The target is a DUF2493 domain-containing protein.

Target sequence: MKLLIVGSRSIKEYELEKHIPCEVTMIITGGADGIDALAEQIADKKRISKLVLQPQYELYGRGAPLKRNEKMVELCDMALIVWDGHSRGTEYTLRYAERLGKKVVLVTV

Starting nanobody (VHH), numbered sequentially along the chain: QVQLVESGGGLVQAGGSLRLSCAASGFPLSRYNNYWYRQAPGKEREWVAAIWKRDGSTEYADSVKGRFTISRDNAKNTVYLQMNSLKPEDTAVYYCYVLVRGQYWGQGTQVTVSA

Here is the predicted structure of the unmutated complex.
């Protein structure tokens, strides 16, 4: 199972491990600070394969982060979204995942 | 106007059972992922169970697997949480949740499990 982990950059500490199902074989994340950084650390610690997608600013300009998020959602089997209740990029990703009918778990911190 | 109304909470002894209901209006539950969350005093709101819209399959947090069952009655537009073998640590306010262009939460129903 491919698990997308994304969330607010403002969240620097959070206990993500308890939310990661045992059947996860790949962690997908966006390479940003905050939750994305924690997701990479956990993938490394647990020796889970990771796929980190960076924004392609040369292709999409200012829309690159949102396009990157859309692609990550499309690739995943399930999304774990950790949101500070305010960040717009995380909210957009949450709505996009629901719109595509993905399995989505929301954590609001 | 989207509305979620929970009911069925109460006080129960450990080992007992409760069935929670969440009646939805303004949208068909079957078109969206359906969720139960809970929040114990002093703790963050945590996910409990879901019905996935894609295939109608169910999934549970590890802490409730084998004890809780989420189900849906499409004719009544109502989602249920059957809670068996209740423990004091299940004491919380239980919320149903859907994402219908925006986030919608019910007002919650209190479940209290005494030792």
């Amino acid at each position: 199972m491919k698990l997308l982990i994304v969330g607010s950059r403002s969240i620097k500490e959070y206990e993500l491990e308890k939310h990661i199902p045992c059947e996860v074989t790949m962690i997908i994340t966006g390479g940003a600070d905050g939750i994305d950084a924690l997701a990479e650390q956990i993938a490394d610690k647990k020796r889970i394969s990771k796929l980190v997608l960076q924004p392609q600013y040369e292709l999409y300009g200012r829309g690159a982060p949102l396009k990157r998020n859309e692609k990550m959602v499309e690739l995943c089997d399930m999304a774990l979204i950790v949101w500070d209740g305010h960040s717009r990029g995380t909210e957009y990703t949450l709505r996009y995942a629901e719109r595509l009918g993905k399995k989505v778990v929301l954590v609001t911190v | 106007q989207v509305q979620l109304v929970e009911s069925g909470g109460g006080l129960v002894q450990a080992g007992g059972s409760l069935r929670l209901s969440c009646a939805a209006s303004g949208f068909p539950l079957s078109r969206y992922n359906n969720y139960w969350y809970r929040q114990a005093p002093g703790k963050e709101r945590e996910w409990v169970a879901a019905i996935w819209k894609r295939d109608g399959s169910t999934e549970y947090a590890d802490s409730v697997k084998g004890r809780f069952t989420i189900s849906r009655d499409n004719a009544k537009n109502t989602v249920y949480l059957q809670m068996n073998s209740l423990k004091p640590e299940d004491t919380a306010v239980y919320y149903c949740y859907v994402l219908v262009r925006g986030q919608y939460w019910g007002q919650g129903t209190q479940v209290t499990v005494s030792a």

All structures and binding effects described here are computed predictions, not laboratory measurements.

## Variant 1: Gln103

Histidine in place of the binder's Gln103: predicted binding improves greatly over the starting design. In CDR3, the glutamine rests against the target's Leu94. Histidine instead lies against target Trp83 and Glu91 and hydrogen-bonds to the glutamate, while binder Leu99 gains contact with target Arg95. A ring that can donate a hydrogen bond probably suits this aromatic and acidic patch. This variant becomes the current lead.

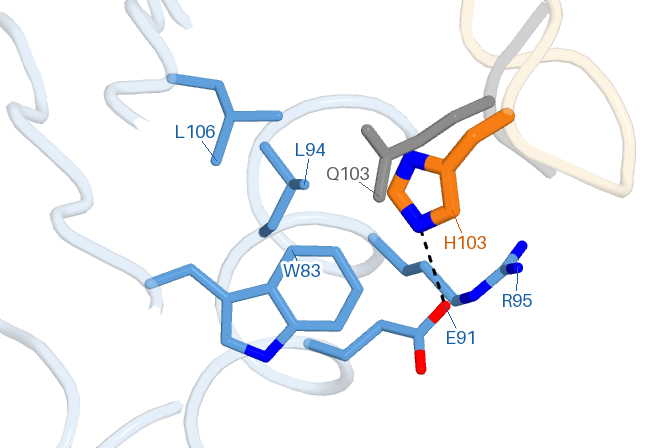
Histidine (new, orange) in place of Gln103 (old, gray), with target residues in blue, including Trp83, Glu91 and Leu94. Dashes in these pictures mark polar contacts in a single prediction; the discussion ignores those that don't recur across predictions.

## Variant 2: Arg54 and Arg101

It would seem that isoleucine in place of Arg54, with tyrosine in place of Arg101, leaves predicted affinity far lower. In CDR2, Arg54 only grazes target Gly101, whereas isoleucine sits against it and target Lys103, which gains a salt bridge to binder Asp55. In CDR3, Tyr101 keeps the backbone hydrogen bond to target Arg95. These contacts do not explain the loss.

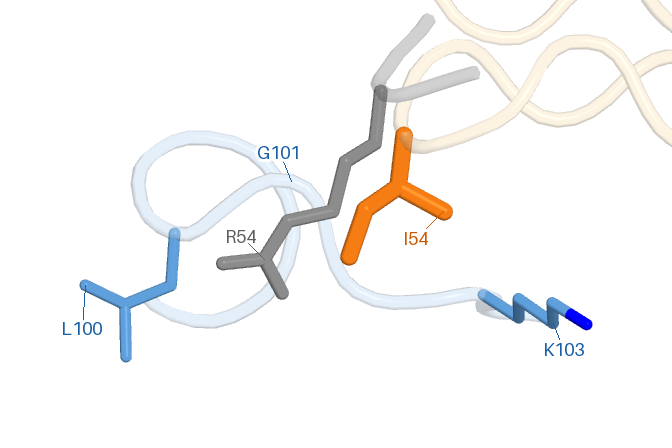
Isoleucine in place of Arg54, with target Leu100, Gly101 and Lys103.

## Variant 3: Tyr35 and Tyr97

Due to phenylalanine in place of Tyr35 and arginine in place of Tyr97, the modelled interaction is severely undermined. Tyr35 in CDR1 lies against target Val104 and hydrogen-bonds to its backbone, and Tyr97 in CDR3 meets target Leu106. The variant has no reliable placement on the target. Losing a hydroxyl or putting a charge beside leucine could each be responsible.

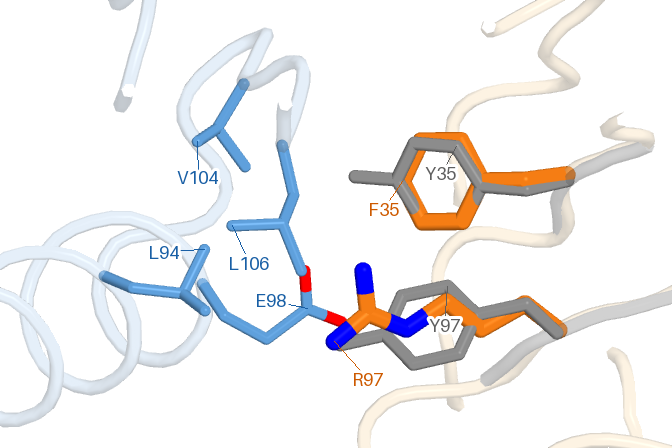
Phenylalanine in place of Tyr35 and arginine in place of Tyr97, overlaid on the lead's pose by target Val104 and Leu106.

## Variant 4: Tyr35

In this binder, methionine in place of Tyr35 sharply reduces predicted binding. No convincing complex emerges. Methionine is hydrophobic but lacks both ring and hydroxyl, suggesting that the contact with target Val104 depends on tyrosine's particular shape and hydrogen bond.

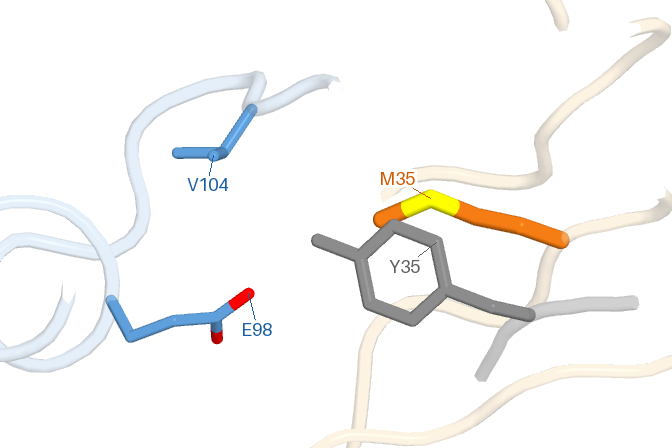
Methionine in place of Tyr35, with target Glu98 and Val104.

## Variant 5: Tyr32 and Leu99

Bearing leucine in place of Tyr32 and serine in place of Leu99, the binder is expected to bind much less strongly. In the current lead, Tyr32 of CDR1 just brushes target Glu98, while Leu99 of CDR3 nestles against the target helix at Leu94, Arg95 and Glu98. The variant's position is uncertain. Small, polar serine may leave the helix uncovered, though either mutation could contribute.

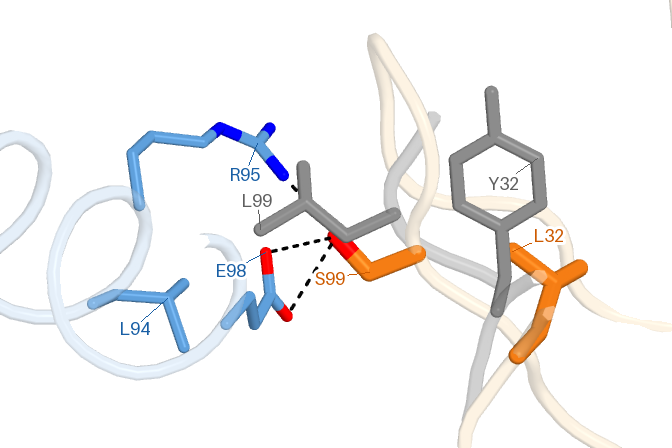
Serine in place of Leu99 and leucine in place of Tyr32, with target Leu94, Arg95 and Glu98.

## Variant 6: Arg54 and Leu99

The predicted verdict for asparagine in place of Arg54 and glutamate in place of Leu99 is much worse binding. Arg54 has little contact to lose at target Gly101, but Glu99 would trade leucine's nonpolar contact for a negative charge near target Glu98. Repulsion is plausible, although there is no dependable structure to confirm it.

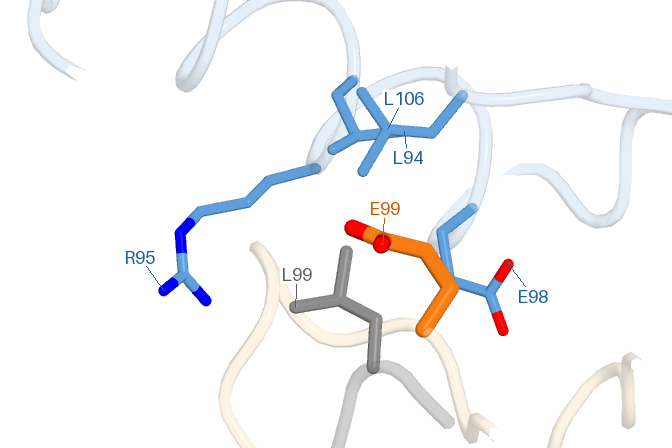
Glutamate in place of Leu99, overlaid on the lead's pose by target Leu94, Arg95 and Glu98.

## Variant 7: Asn33 and Leu99

Lysine in place of Asn33 and aspartate in place of Leu99: predicted binding deteriorates steeply versus the current lead. Asn33 in CDR1 hydrogen-bonds to the target's Glu98 and Lys102 backbone. The variant cannot be placed with confidence. Lysine may be too long for that network, and aspartate may be repelled by target Glu98.

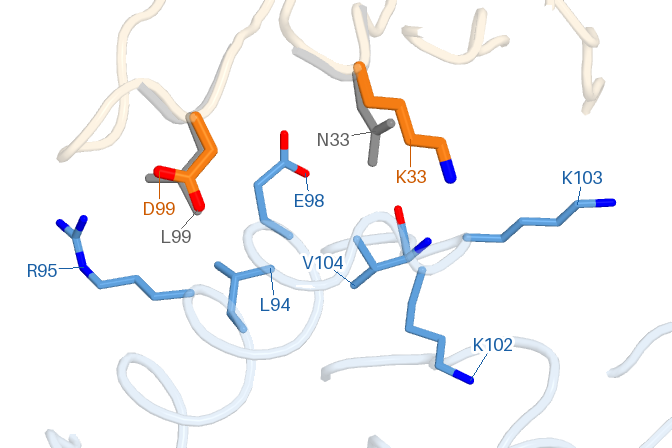
Aspartate in place of Leu99 and lysine in place of Asn33, overlaid on the lead's pose by target Leu94, Glu98 and Lys102.

## Variant 8: Tyr32 and Arg101

Lysine in place of Tyr32, with aspartate in place of Arg101, would seem to leave computed affinity higher. Lys32 only skims target Glu98, as the tyrosine does. Asp101 gives up the backbone hydrogen bond to target Arg95 and stays in faint contact, so direct contacts do not account for the gain. Both new side chains are opposite in charge to their target neighbours, which may help, but neither can be credited alone. This variant becomes the current lead.

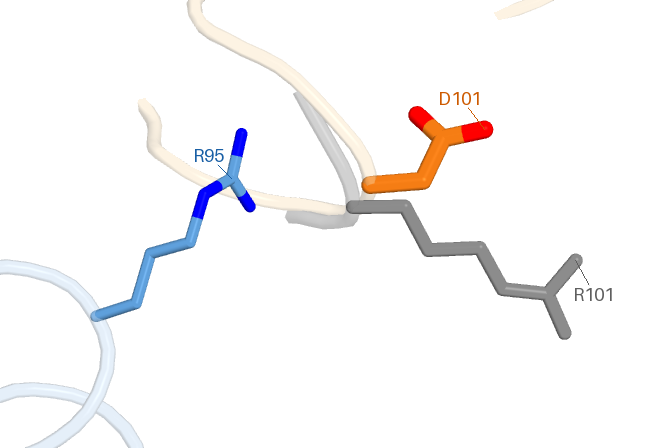
Aspartate in place of Arg101, with target Arg95.

## Variant 9: Leu99 and Asp101

With tryptophan in place of Leu99 and glutamate in place of Asp101, the predicted interaction is badly undermined. No clear binding mode remains. Tryptophan may be too bulky for leucine's seat on the target helix, though the longer acid near target Arg95 cannot be ruled out.

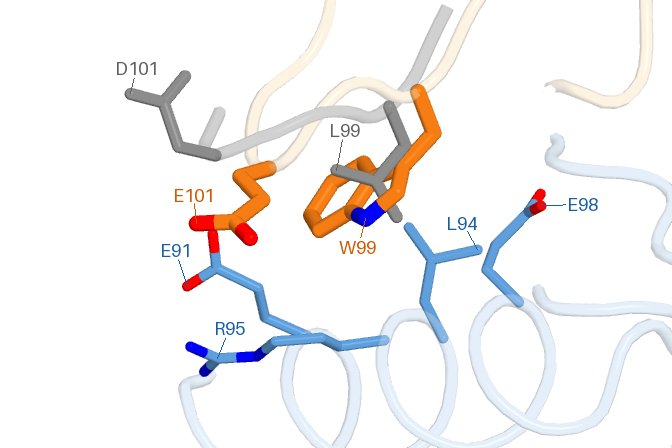
Tryptophan in place of Leu99 and glutamate in place of Asp101, with target Leu94, Arg95 and Glu98.

## Variant 10: Tyr35

In this binder, asparagine in place of Tyr35 greatly reduces modelled binding. The arrangement of the complex becomes uncertain. Asparagine can form hydrogen bonds, but is probably too short to reproduce tyrosine's fit against target Val104.

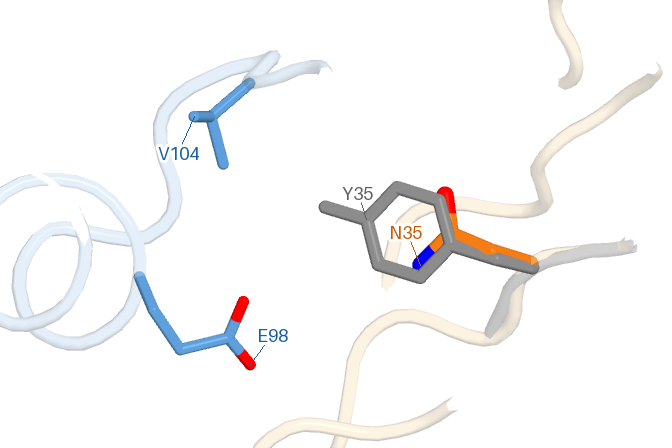
Asparagine in place of Tyr35, overlaid on the lead's pose by target Glu98 and Val104.

## Variant 11: Tyr35 and Arg54

Bearing valine in place of Tyr35 and tyrosine in place of Arg54, the binder is predicted to bind far more weakly. In the current lead, Tyr35 and Arg54 hydrogen-bond to the target backbone at Val104 and Leu100, respectively. The variant has no trustworthy placement. Valine's side chain cannot hydrogen-bond, a likely cost, and removing the arginine may add to it.

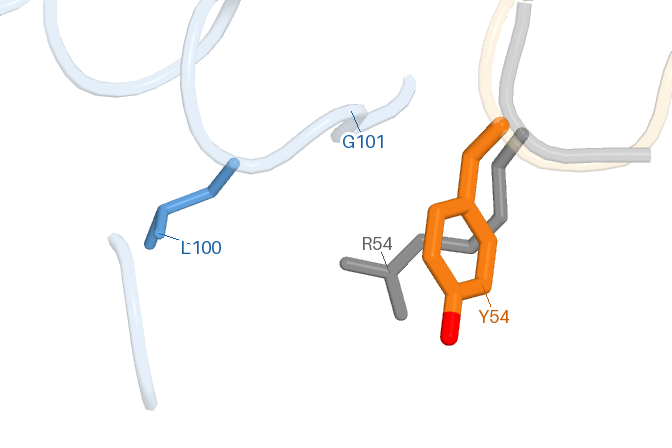
Tyrosine in place of Arg54, overlaid on the lead's pose by target Leu100 and Gly101.

## Variant 12: Arg31 and Lys53

The computed verdict for threonine in place of Arg31 and arginine in place of Lys53 is roughly steady binding. Position 31 in CDR1 makes no lasting contact either way. In CDR2, arginine keeps lysine's hydrogen bond to the target's Glu98 backbone and adds a salt bridge to that residue and a bond to the target's Arg99 backbone. Contact with target Gly101 goes, as does binder Asn33's backbone bond to Glu98, perhaps cancelling the gains. Neither mutation is kept.

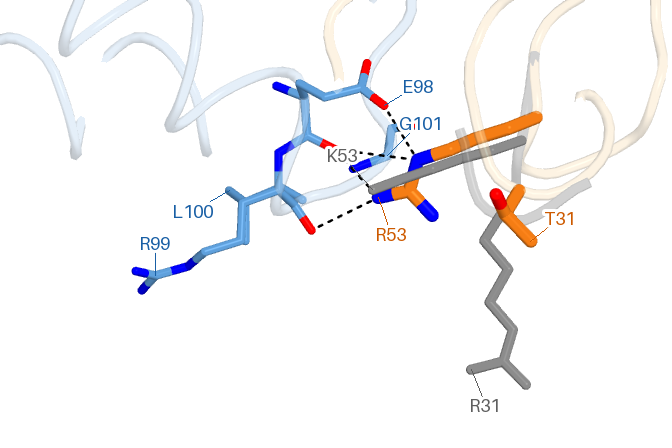
Arginine in place of Lys53 and threonine in place of Arg31, with target Glu98, Arg99 and Gly101.

## Variant 13: Ser57 and Leu99

Alanine in place of Ser57 and tyrosine in place of Leu99: modelled binding deteriorates sharply versus the current lead. Ser57 in CDR2 hardly reaches target Lys103, so a poor fit of the aromatic ring on the target helix seems the likelier cause. The variant's own contacts cannot be read reliably.

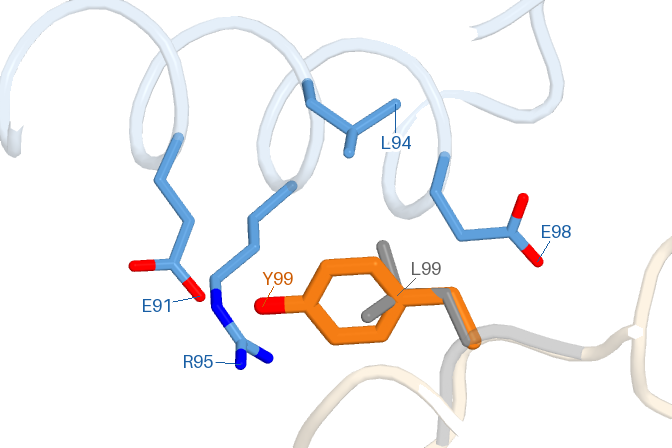
Tyrosine in place of Leu99, overlaid on the lead's pose by target Leu94, Arg95 and Glu98.

## Variant 14: Leu99 and Gly102

It would seem that tyrosine in place of Leu99, with arginine in place of Gly102, leaves predicted affinity much lower. Tyr99 meets the same helix residues as leucine, and Arg102 in CDR3 loses glycine's light touch on target Arg95. Binder His103 gains contact with target Leu94, but Asn33 loses its packing and backbone bond with target Glu98, and Glu59 leaves target Met78. The larger ring may push neighbouring contacts apart, though its effect is not isolated.

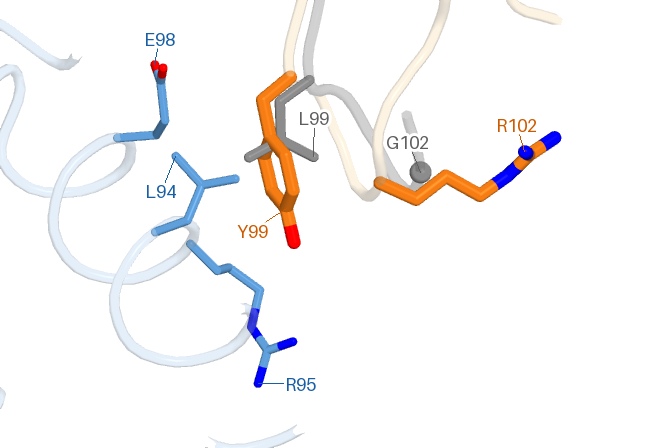
Tyrosine in place of Leu99 and arginine in place of Gly102, with target Leu94, Arg95 and Glu98.

## Variant 15: Ser57 and Glu59

Due to isoleucine in place of Ser57 and tyrosine in place of Glu59, the computed interaction is greatly weakened. In the current lead, Glu59 of CDR2 touches target Met78 and forms a salt bridge with target Lys103. The variant sits differently, with Ile57 on target Gln56 and Tyr59 on target Leu53 and Lys71. Losing the salt bridge may encourage the shift.

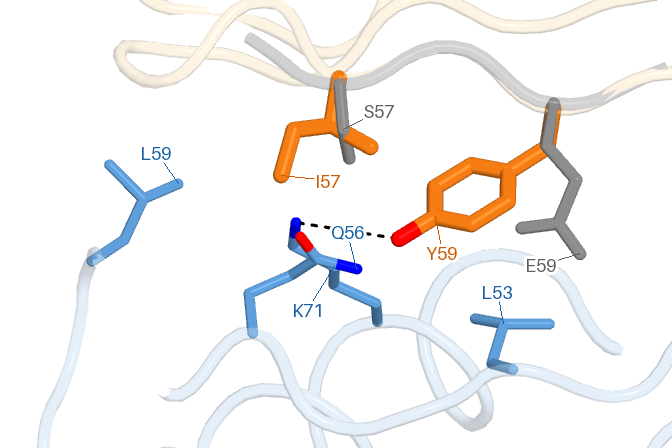
Tyrosine in place of Glu59 and isoleucine in place of Ser57, with the lead overlaid on the new pose by target Leu53, Gln56 and Lys71.

## Variant 16: Lys53

In this binder, arginine alone in place of Lys53 does not appreciably alter predicted binding. It again trades contact with target Gly101 for a salt bridge to target Glu98 and a bond to the target's Arg99 backbone. Binder Asn33 loses its packing and backbone bond with Glu98, so the two may compete for that glutamate. Lys53 stays.

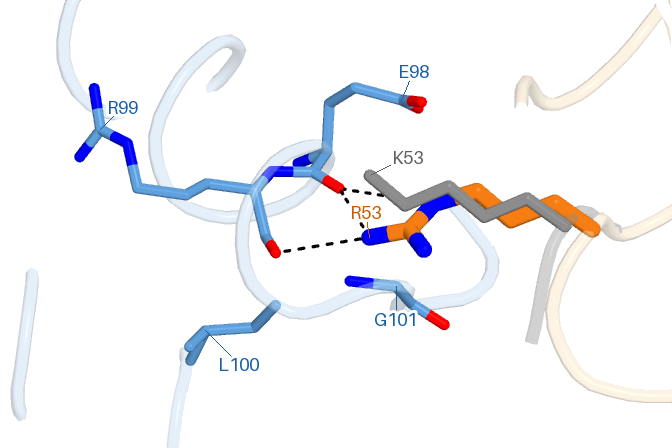
Arginine in place of Lys53, with target Glu98, Arg99 and Gly101.

## Variant 17: Asn33 and Trp52

Bearing aspartate in place of Asn33 and tyrosine in place of Trp52, the binder is expected to bind far less strongly. Its placement is unresolved. Aspartate would put a like charge beside asparagine's partner, target Glu98, and tyrosine offers less surface where Trp52 of CDR2 covers target Lys103 and Val104. Either could explain the drop.

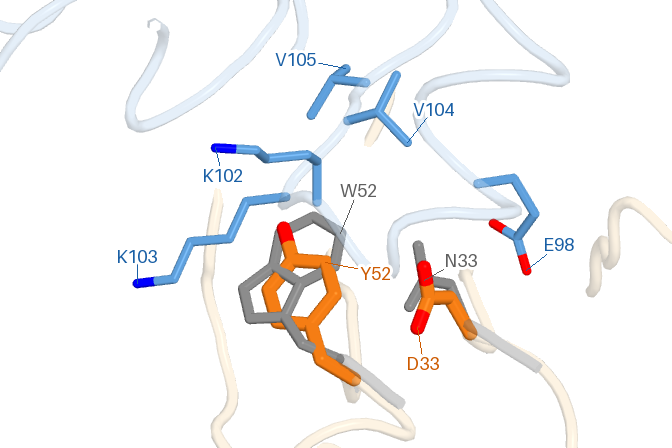
Tyrosine in place of Trp52 and aspartate in place of Asn33, overlaid on the lead's pose by target Glu98, Lys103 and Val104.

## Variant 18: Tyr35

The predicted verdict for tryptophan in place of Tyr35 is much worse binding. Like tyrosine, tryptophan lies against target Val104 and hydrogen-bonds to its backbone. Binder Asp101 gains a backbone bond to target Arg95, while Glu59 loses contact with target Met78. These modest changes do not explain so large a loss, though the bigger ring may strain the fit.

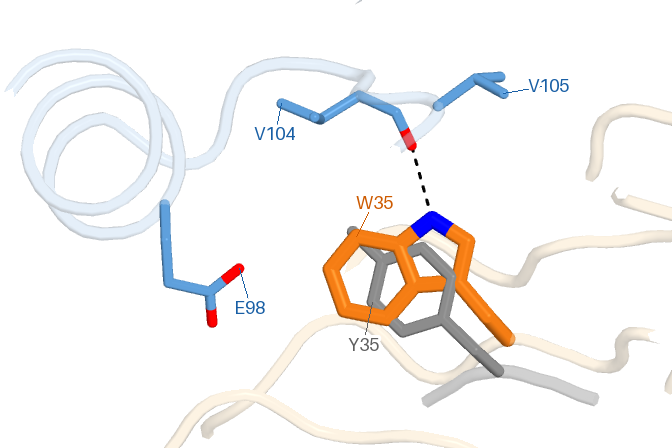
Tryptophan in place of Tyr35, with target Glu98, Val104 and Val105.

## Variant 19: Lys32 and Tyr97

Phenylalanine in place of Lys32 and isoleucine in place of Tyr97: predicted binding falls far below that of the current lead. No well-defined complex results. The mutations remove a positive charge near target Glu98 and an aromatic ring resting on target Leu106, and either may matter.

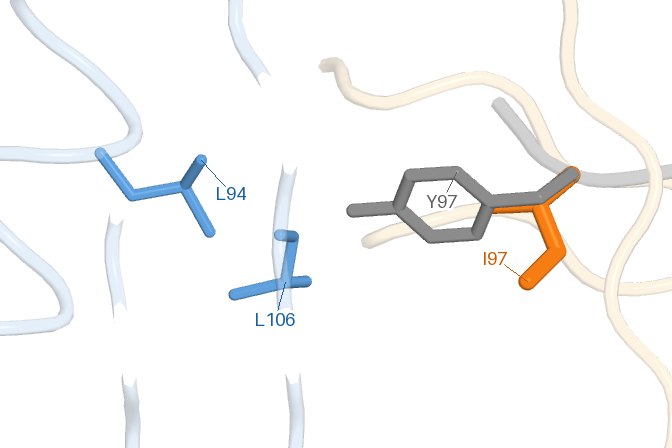
Isoleucine in place of Tyr97, with target Leu94 and Leu106.

## The resulting design

The best design overall is variant 8, with histidine in place of Gln103, lysine in place of Tyr32 and aspartate in place of Arg101. It is predicted to bind far better than the starting nanobody, and its interface is modelled with moderate confidence.

Final sequence: QVQLVESGGGLVQAGGSLRLSCAASGFPLSRKNNYWYRQAPGKEREWVAAIWKRDGSTEYADSVKGRFTISRDNAKNTVYLQMNSLKPEDTAVYYCYVLVDGHYWGQGTQVTVSA

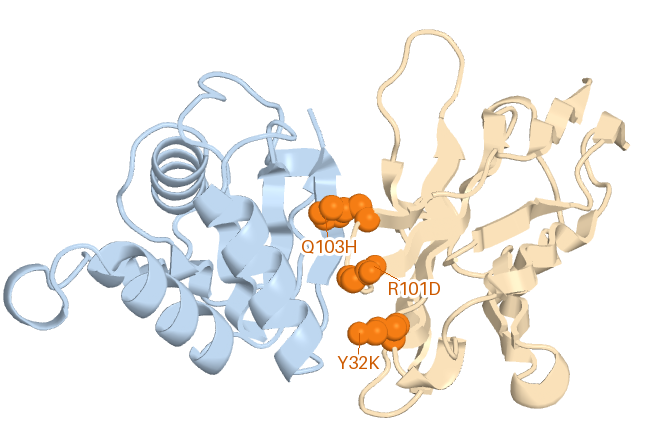
The final complex, with the target pale blue, the binder pale orange and the mutated side chains as orange spheres.

## What the target wants

The predictions favor a binder that holds both the target helix around Glu91 to Glu98 and the strand at Val104 to Leu106. On the helix, they favor histidine at binder position 103, against target Trp83 and Glu91, and a medium-sized nonpolar leucine at 99. A small neutral amide at 33 links target Glu98 to the neighbouring loop.

Along the strand, they favor tyrosine at binder position 35, where even tryptophan making the same contacts falls short. Binder Trp52 and Tyr97 add aromatic packing. The framework's Tyr37 and Trp47 also meet the strand, and its Glu44 reaches target Tyr14 and Lys18, though no variant tests these three.

At the edges, lysine and arginine serve about equally at binder position 53, Arg54 bonds to the target backbone, and Glu59 pairs with target Lys103. Binder Lys32 and Asp101 are favored as a pair. The predictions argue against replacing Tyr35 and against polar, acidic or aromatic residues at binder position 99, although those only appear alongside a second mutation. The same qualified caution applies to changing the binder's Asn33, Trp52, Arg54, Glu59 or Tyr97.